# Mutations in a minibinder against a MerR family transcriptional regulator

Target, a MerR family transcriptional regulator: MSKTYSISELASEFDLTTRSIRFYEDQELLHPTRRGQTRVYSSKDRVRLKLTIRGKRLGFSLAEIRELFELWDETRSGSKKQLHLMLSKIGERRAALDQQMKDITMVQLELESAEIRCRQALEELLEKEPQETQNEEEHASSADKASAPSSATMH

Starting binder: QDIDDEMLEIAEEMKEAAKDEDGVSAFRKELRGLLAALAADDDDDDDDDKERLRRFLEFILAAMAMLDLDDIIEFADVMIEEIKEDMQ

The predicted pose of the binder on its target:
């Protein structure tokens, strides 16, 4: 049963601000997970925070401390690291496909709209052509009273 | 021998050693000896397990230099949990 910590609990325990803890996360020294929008820190994160504070007191740079934590991560089973890498790559591909699906949907909507406009313009031309033909045969001036065909596409 | 079993044994030994300063000192000396033996064993094979063990020992030695006894016990517990998860 791994214990977890809130940012406030860690800040209080180590006499730090929550801004400092977020800064260490930004520097890749802490790796909280998320429960909704809330950061959840593990026991490993707590140990990392202790090592960070102590390492700074001993004169190590944050970069040197980060290298230590990279060693820690590298001792884990290659299988687990490989699966996380695969999951990351799968996630990237799914996001790209989701964007392609959105783009296709947009084009389909644009084509549907264009089809409706073309069908309406065609109906107006067919309606006016029979009457214009009849008007030319029966009444020469009736074509001027019809609405202008709206065959032009508006941008 | 499975490298994960060896790493687990080392982490459990670290936790036991952290009962007092003498235990920690003796354990660190033992790990430095093991690390030196790994360096002297220049095997022609690219052995990922041997490299993982070397990095594991280097990490432990560095972390123990930074932690007091109670923190070493917590550190050991975190490592033991991680290694057991990797073995499943």

All structures and binding effects described here are computed predictions rather than experimental measurements.

## Arginine in place of Glu51, isoleucine in place of Ala62

What do these mutations in the binder's third helix do?

Predicted binding is stronger than for the starting design, so this variant becomes the reference, the design to build on and compare against. Ala62 only grazes the target's Leu68, whereas the larger isoleucine packs against it. Position 51 has no steady target contact before or after. Better hydrophobic packing is a plausible cause, though neither mutation is tested alone.

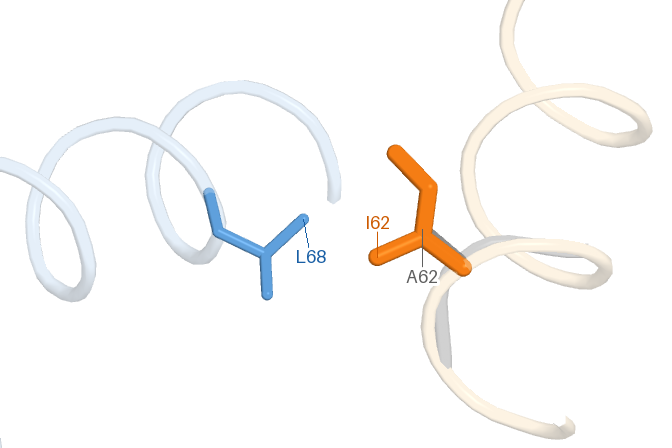
Isoleucine in place of Ala62 near target Leu68, with the old side chain overlaid in gray, the new one in orange and the target in blue. Only one of the repeated predictions is pictured each time, with dashes for its possible hydrogen bonds; the text follows the consensus of the predictions, so the two can differ.

## Glutamine in place of Leu67, aspartate in place of Glu81

How does the binder take these mutations in a loop and its fourth helix?

The modelled interaction gets much weaker, and no reliable pose emerges. In the reference, the loop's Leu67 rests on the target's Leu51, and Glu81 hydrogen-bonds to the target's Ser2. Polar glutamine may suit a leucine neighbor poorly, and the shorter aspartate may not reach the serine.

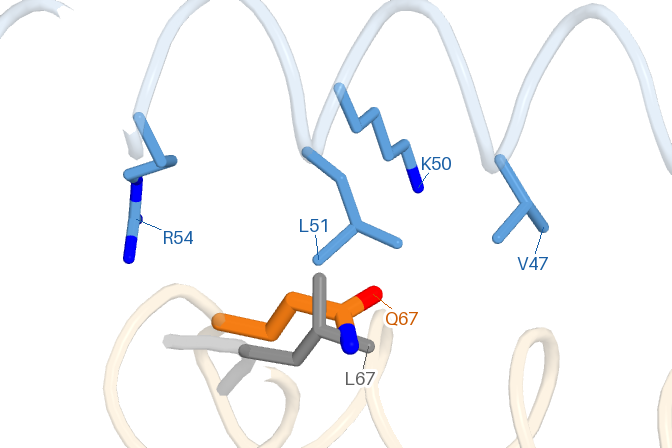
Glutamine in place of Leu67, with target Val47, Lys50, Leu51 and Arg54.

## Threonine in place of Arg52

What happens with threonine here in the binder's third helix?

It comes out far behind in the prediction, with its placement uncertain. Arg52 hydrogen-bonds to the backbone of the target's Thr75 and lies against Arg76 and Ser77 in the adjoining loop. Threonine is probably too short to span that distance.

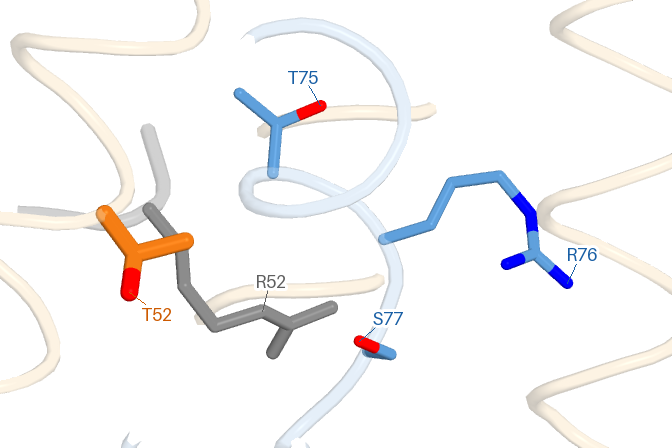
Threonine in place of Arg52, with target Thr75, Arg76 and Ser77.

## Serine in place of Ala65, proline in place of Asp70

Do these mutations in the binder's third and fourth helices matter?

Predicted affinity increases greatly, and both are carried into the new reference. Neither position touches the target steadily, before or after, so contacts do not explain the gain. Proline near the start of the fourth helix might steady the binder's shape, but its effect cannot be separated from serine's.

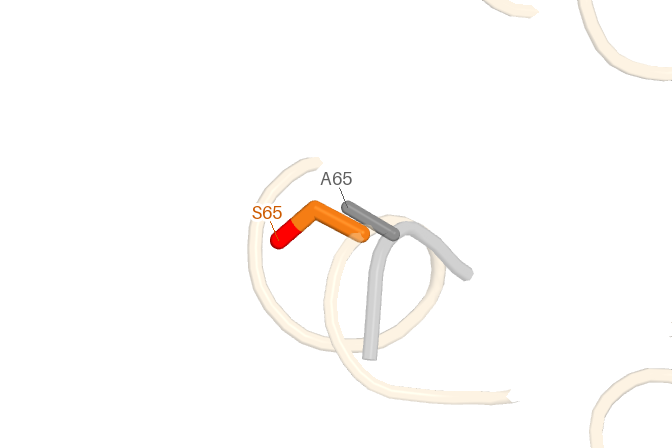
Serine in place of Ala65, with no target residue close enough to draw.

## Aspartate in place of Glu74, arginine in place of Glu82

What follows from shortening one acid on the binder's fourth helix and making another basic?

The variant is heavily disfavored by the calculation and has no trustworthy pose. The binder's Glu74 forms salt bridges with the target's Arg46 and Lys50 and packs against Val47. Glu82 pairs with the target's Lys44 and Arg76 and hydrogen-bonds to Trp72. Aspartate may fall short of its partners, while arginine would bring positive charge to an already positive patch.

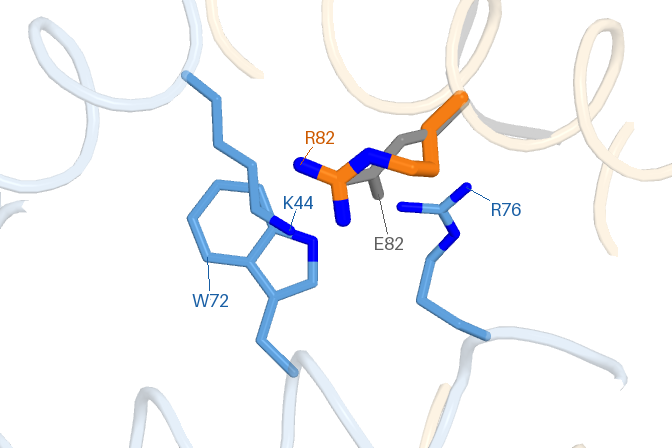
Arginine in place of Glu82, laid onto the reference pose with target Lys44, Trp72 and Arg76.

## Leucine in place of Glu82

How does a hydrophobic side chain fare at this binder position?

Predicted binding is much weaker, and the complex cannot be modelled with confidence. Leucine can neither pair with the target's Lys44 and Arg76 nor accept a hydrogen bond from Trp72. As the only mutation, it suggests that glutamate's polar end matters here.

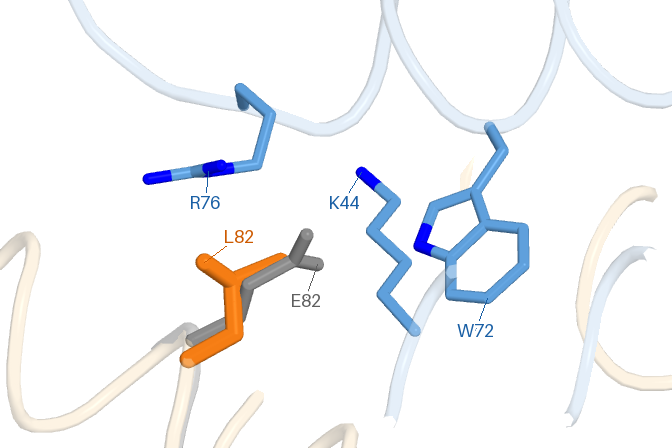
Leucine in place of Glu82, laid onto the reference pose with target Lys44, Trp72 and Arg76.

## Histidine in place of Val78

What does histidine do midway along the binder's fourth helix?

Predicted affinity decreases sharply, leaving the pose in doubt. Val78 nestles against the target's Ser43, Lys44 and Trp72. A larger, more polar ring probably fits badly in the space that compact valine fills.

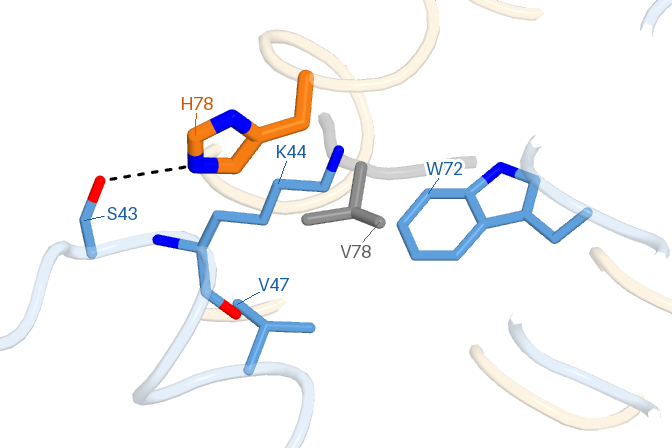
Histidine in place of Val78, with target Ser43, Lys44, Val47 and Trp72.

## Leucine in place of Met7, glutamate in place of Asp86

What comes of these conservative mutations in the binder's first and fourth helices?

The pair falls far behind in the prediction. Met7 packs against the target's Thr75, which leucine hardly reaches. Glutamate keeps Asp86's salt bridge to the target's Arg76 and its hydrogen bond to the Ser77 backbone, but no longer packs against Ser77. These modest shifts do not fully explain so large a loss.

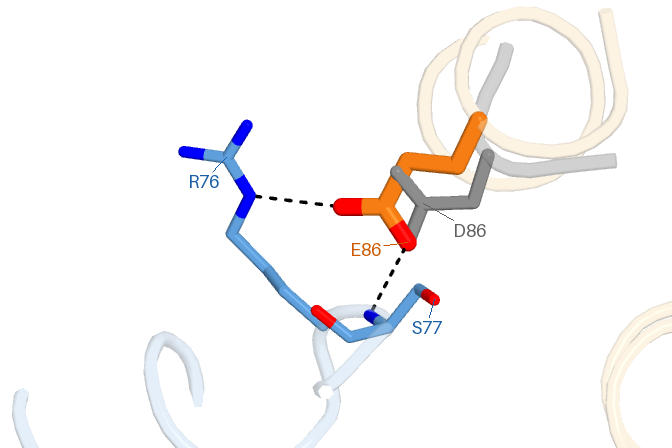
Glutamate in place of Asp86, with target Arg76 and Ser77.

## Glutamate in place of Ala63

How does an acid fare here in the binder's third helix?

The modelled interaction gets far weaker, with no dependable pose. Ala63 only brushes the target's Leu51, but its surroundings are hydrophobic. Glutamate would probably push a bulkier, charged group among side chains that cannot compensate for it.

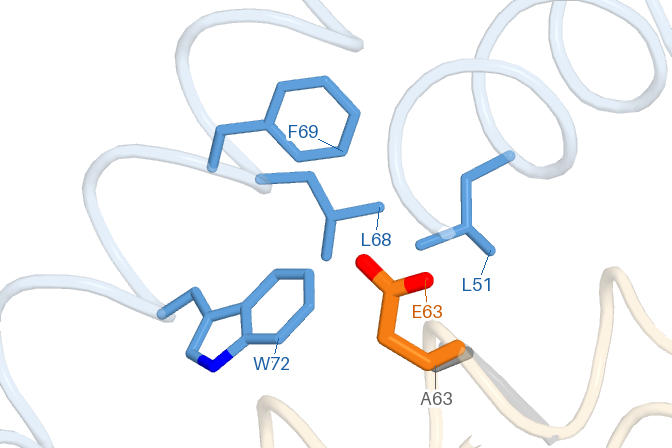
Glutamate in place of Ala63, laid onto the reference pose with target Leu51, Leu68, Phe69 and Trp72.

## Tyrosine in place of Arg55

What does an aromatic ring do at this position in the binder's third helix?

Predicted binding is much weaker. Arg55 packs against the target's Leu71 and forms a salt bridge with the target's Glu74, whereas tyrosine lies against the target's Leu83 and Leu87.

Elsewhere, the binder's Arg51 comes close to the like-charged target Lys80. The binder's Met66, Glu74 and Asp86 lose contacts with the target's Leu68, Lys50 and Ser77, respectively. New contacts with the target's Arg46 apparently do not make up for this rearrangement.

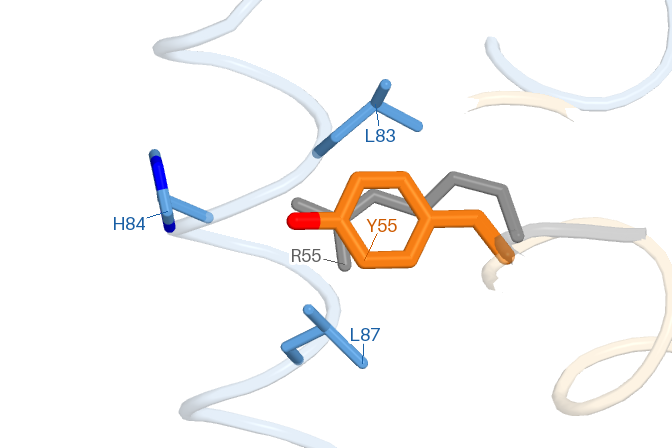
Tyrosine in place of Arg55, with the old binder laid onto the new pose beside target Leu83, His84 and Leu87.

## Glycine in place of Met66, tryptophan in place of Glu82

What if the binder loses one side chain and gains a bulky one elsewhere?

The calculation strongly disfavors the variant and cannot place it reliably. Met66, late in the third helix, packs against the target's Leu51, Leu58 and Leu68, and glycine has no side chain to do so. Tryptophan removes the charge facing the target's Lys44 and Arg76. Either mutation could account for the loss.

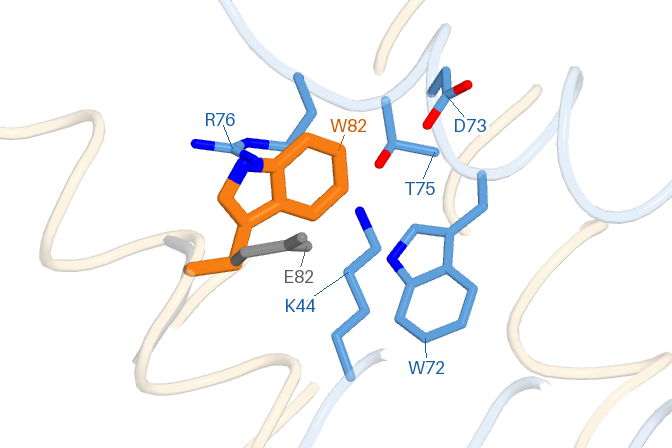
Tryptophan in place of Glu82, laid onto the reference pose with target Lys44, Trp72, Asp73, Thr75 and Arg76.

## Aspartate in place of Glu58, glutamine in place of Glu82

How do these subtler mutations of the binder's acids turn out?

Predicted affinity decreases greatly. Position 58, in the third helix, only skims the target's Leu71 with either side chain. Glutamine hydrogen-bonds to the target's Lys44 and Trp72 and still lies against Arg76, but the salt bridges are gone. The binder's Asp86 also loses its hydrogen bond to the target's Ser77 backbone. Hydrogen bonding seems a poor substitute for charge at position 82, although the aspartate may contribute to the loss.

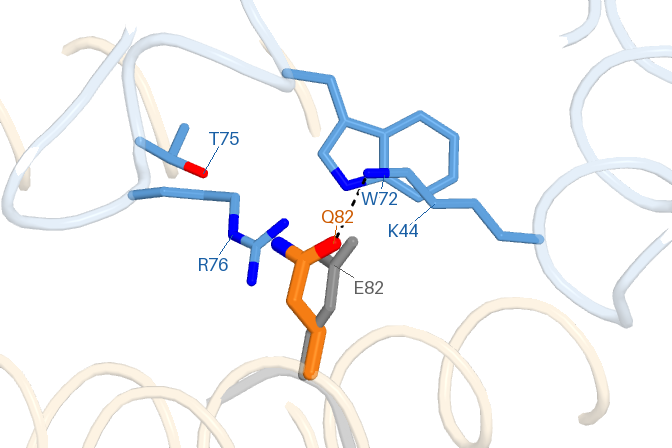
Glutamine in place of Glu82, with target Lys44, Trp72, Thr75 and Arg76.

## Arginine in place of Glu82

What does this charge reversal do when the binder keeps its Glu74?

It again comes out far behind in the prediction, without a credible pose. The reversal alone is therefore enough, probably because attraction to the target's Lys44 and Arg76 turns into repulsion. The effect of the earlier aspartate at binder position 74 remains unknown.

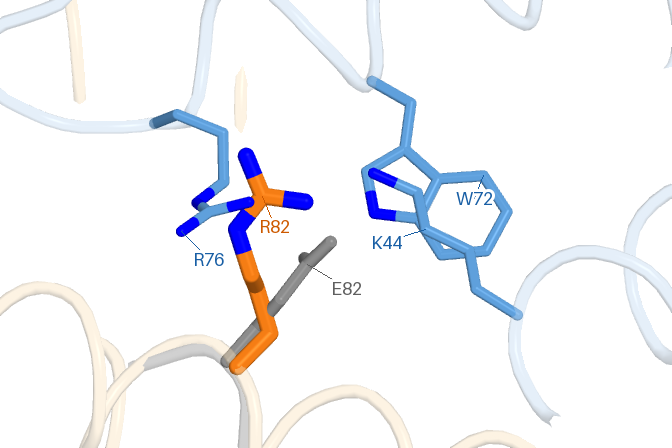
Arginine in place of Glu82, laid onto the reference pose with target Lys44, Trp72 and Arg76.

## Leucine in place of Phe75

How does a smaller hydrophobic residue fare here in the binder's fourth helix?

The modelled interaction gets stronger, and this variant becomes the reference. Leucine packs against the target's Val47 and Trp72, as phenylalanine does, while the binder's Phe59 loses contact with the target's Leu71. Leucine may fit the space more comfortably, but the contacts alone do not show why it gains.

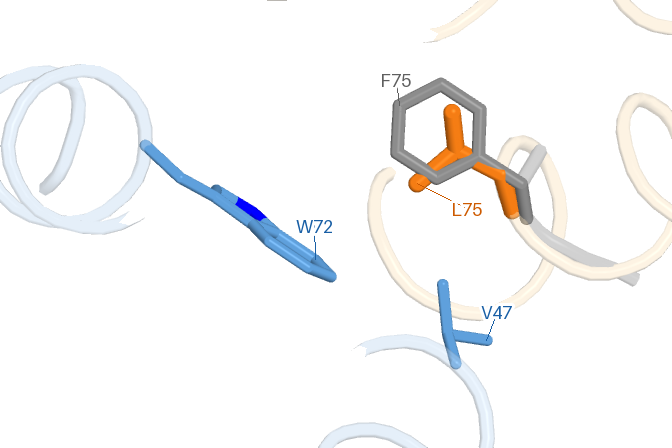
Leucine in place of Phe75, with target Val47 and Trp72.

## Glutamine in place of Asp20, asparagine in place of Arg55

What happens when these charged binder residues become neutral amides?

Predicted binding is essentially unchanged, and the reference stays. Position 20, in a loop, makes no steady target contact either way. Asparagine replaces arginine's salt bridge to the target's Glu74 with a hydrogen bond and packs against the target's Leu71. Together with the tyrosine variant, this suggests that a polar contact with that glutamate matters more than positive charge.

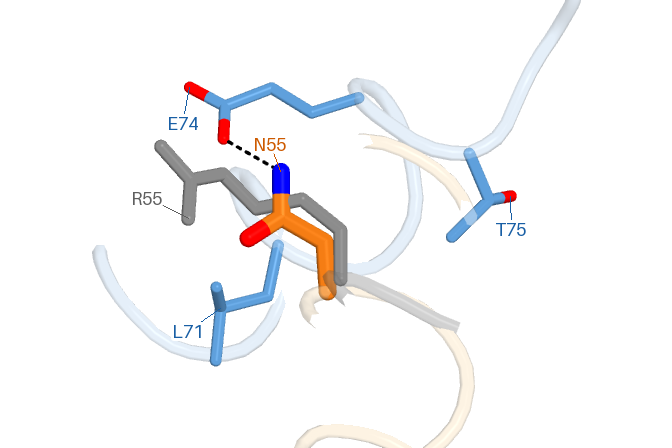
Asparagine in place of Arg55, with target Leu71, Glu74 and Thr75.

## Tyrosine in place of Leu75

What does a hydroxyl-bearing ring do at this binder position?

Predicted affinity decreases steeply, and the pose becomes uncertain. Leu75 sits against the target's Val47 and Trp72. Since phenylalanine also packs there, the likely difficulty is tyrosine's hydroxyl, which adds length and polarity in a hydrophobic spot.

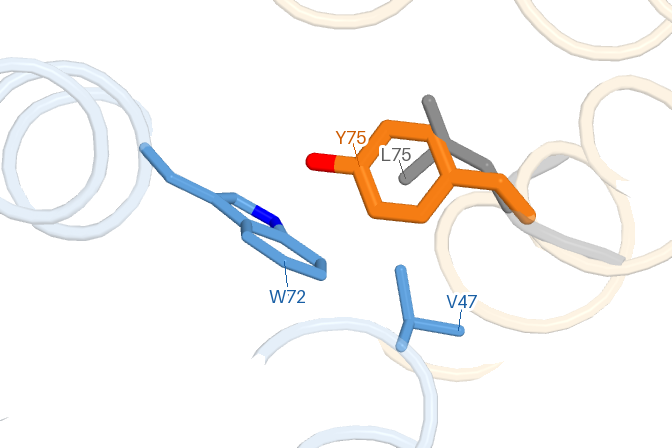
Tyrosine in place of Leu75, laid onto the reference pose with target Val47 and Trp72.

## Glutamine in place of Met7

How does a polar residue fare here in the binder's first helix?

It comes out about level in the prediction and is not kept. Where methionine packs against the target's Thr75, glutamine hydrogen-bonds to that residue's backbone and to Arg76. The binder's Asp4 gains a salt bridge to Arg76, and its Asp48 and Arg51 gain hydrogen bonds to the target's backbone. However, the binder's Glu82 and Glu85 lose their salt bridges to Arg76, and Glu82 its bond to the target's Trp72. Gains and losses appear to cancel.

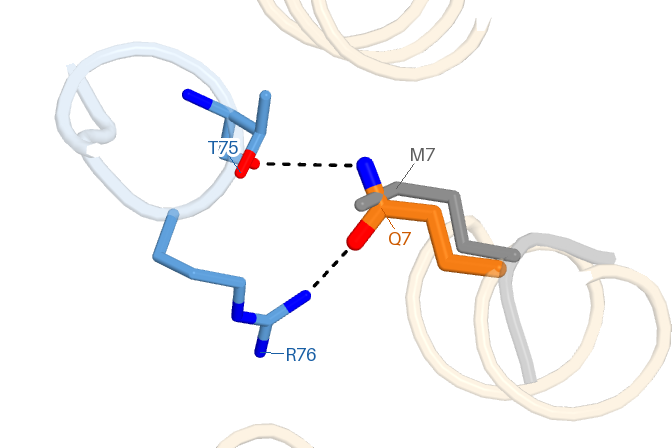
Glutamine in place of Met7, with target Thr75 and Arg76.

## The resulting design

The best design carries arginine in place of Glu51, isoleucine in place of Ala62, serine in place of Ala65, proline in place of Asp70 and leucine in place of Phe75. Its predicted binding is much stronger than the starting binder's, and its interface is modelled with confidence.

Final binder: QDIDDEMLEIAEEMKEAAKDEDGVSAFRKELRGLLAALAADDDDDDDDDKRRLRRFLEFILIAMSMLDLPDIIELADVMIEEIKEDMQ

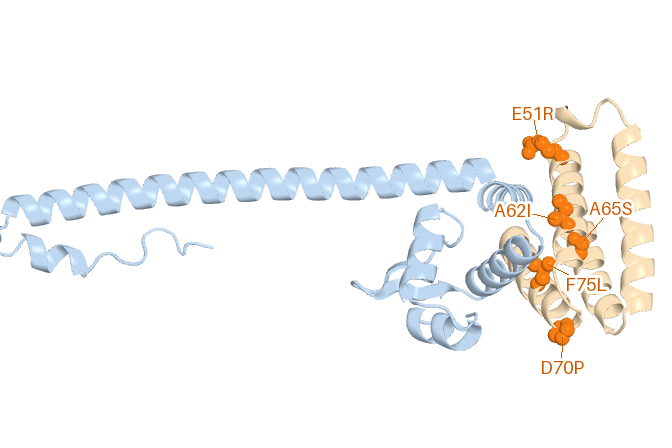
The whole final complex, with the target in pale blue, the binder in pale orange and side chains that differ from the start as orange spheres.

## What does this target want from a binder?

The predictions favor well-fitted hydrophobic side chains against the target's Val47, Leu51, Leu58, Leu68 and Trp72. The binder supplies Phe59, Ile62, Met66, Leu67, Leu75, Val78 and Met79. At position 75, leucine is preferred to phenylalanine.

Around this core, they favor acids facing the target's basic residues. The binder's Asp68, Asp71 and Glu74 meet the patch formed by Arg46, Lys50 and Arg54. Its Glu82, Glu85 and Asp86 meet the target's Arg76, with Glu82 also reaching Lys44. Every variant that replaces Glu82 is strongly disfavored.

The calculations also favor the long Arg52 reaching the target's Thr75 backbone, and a polar residue at binder position 55 facing the target's Glu74. Position 7 accepts methionine or glutamine. Ser65 and Pro70 are favored as a pair despite making no steady contact.

On these predictions, the things to avoid in the binder are loss of charge at 82, a short side chain at 52, tyrosine at 55, and larger polar or charged groups at the core positions 63, 75 and 78.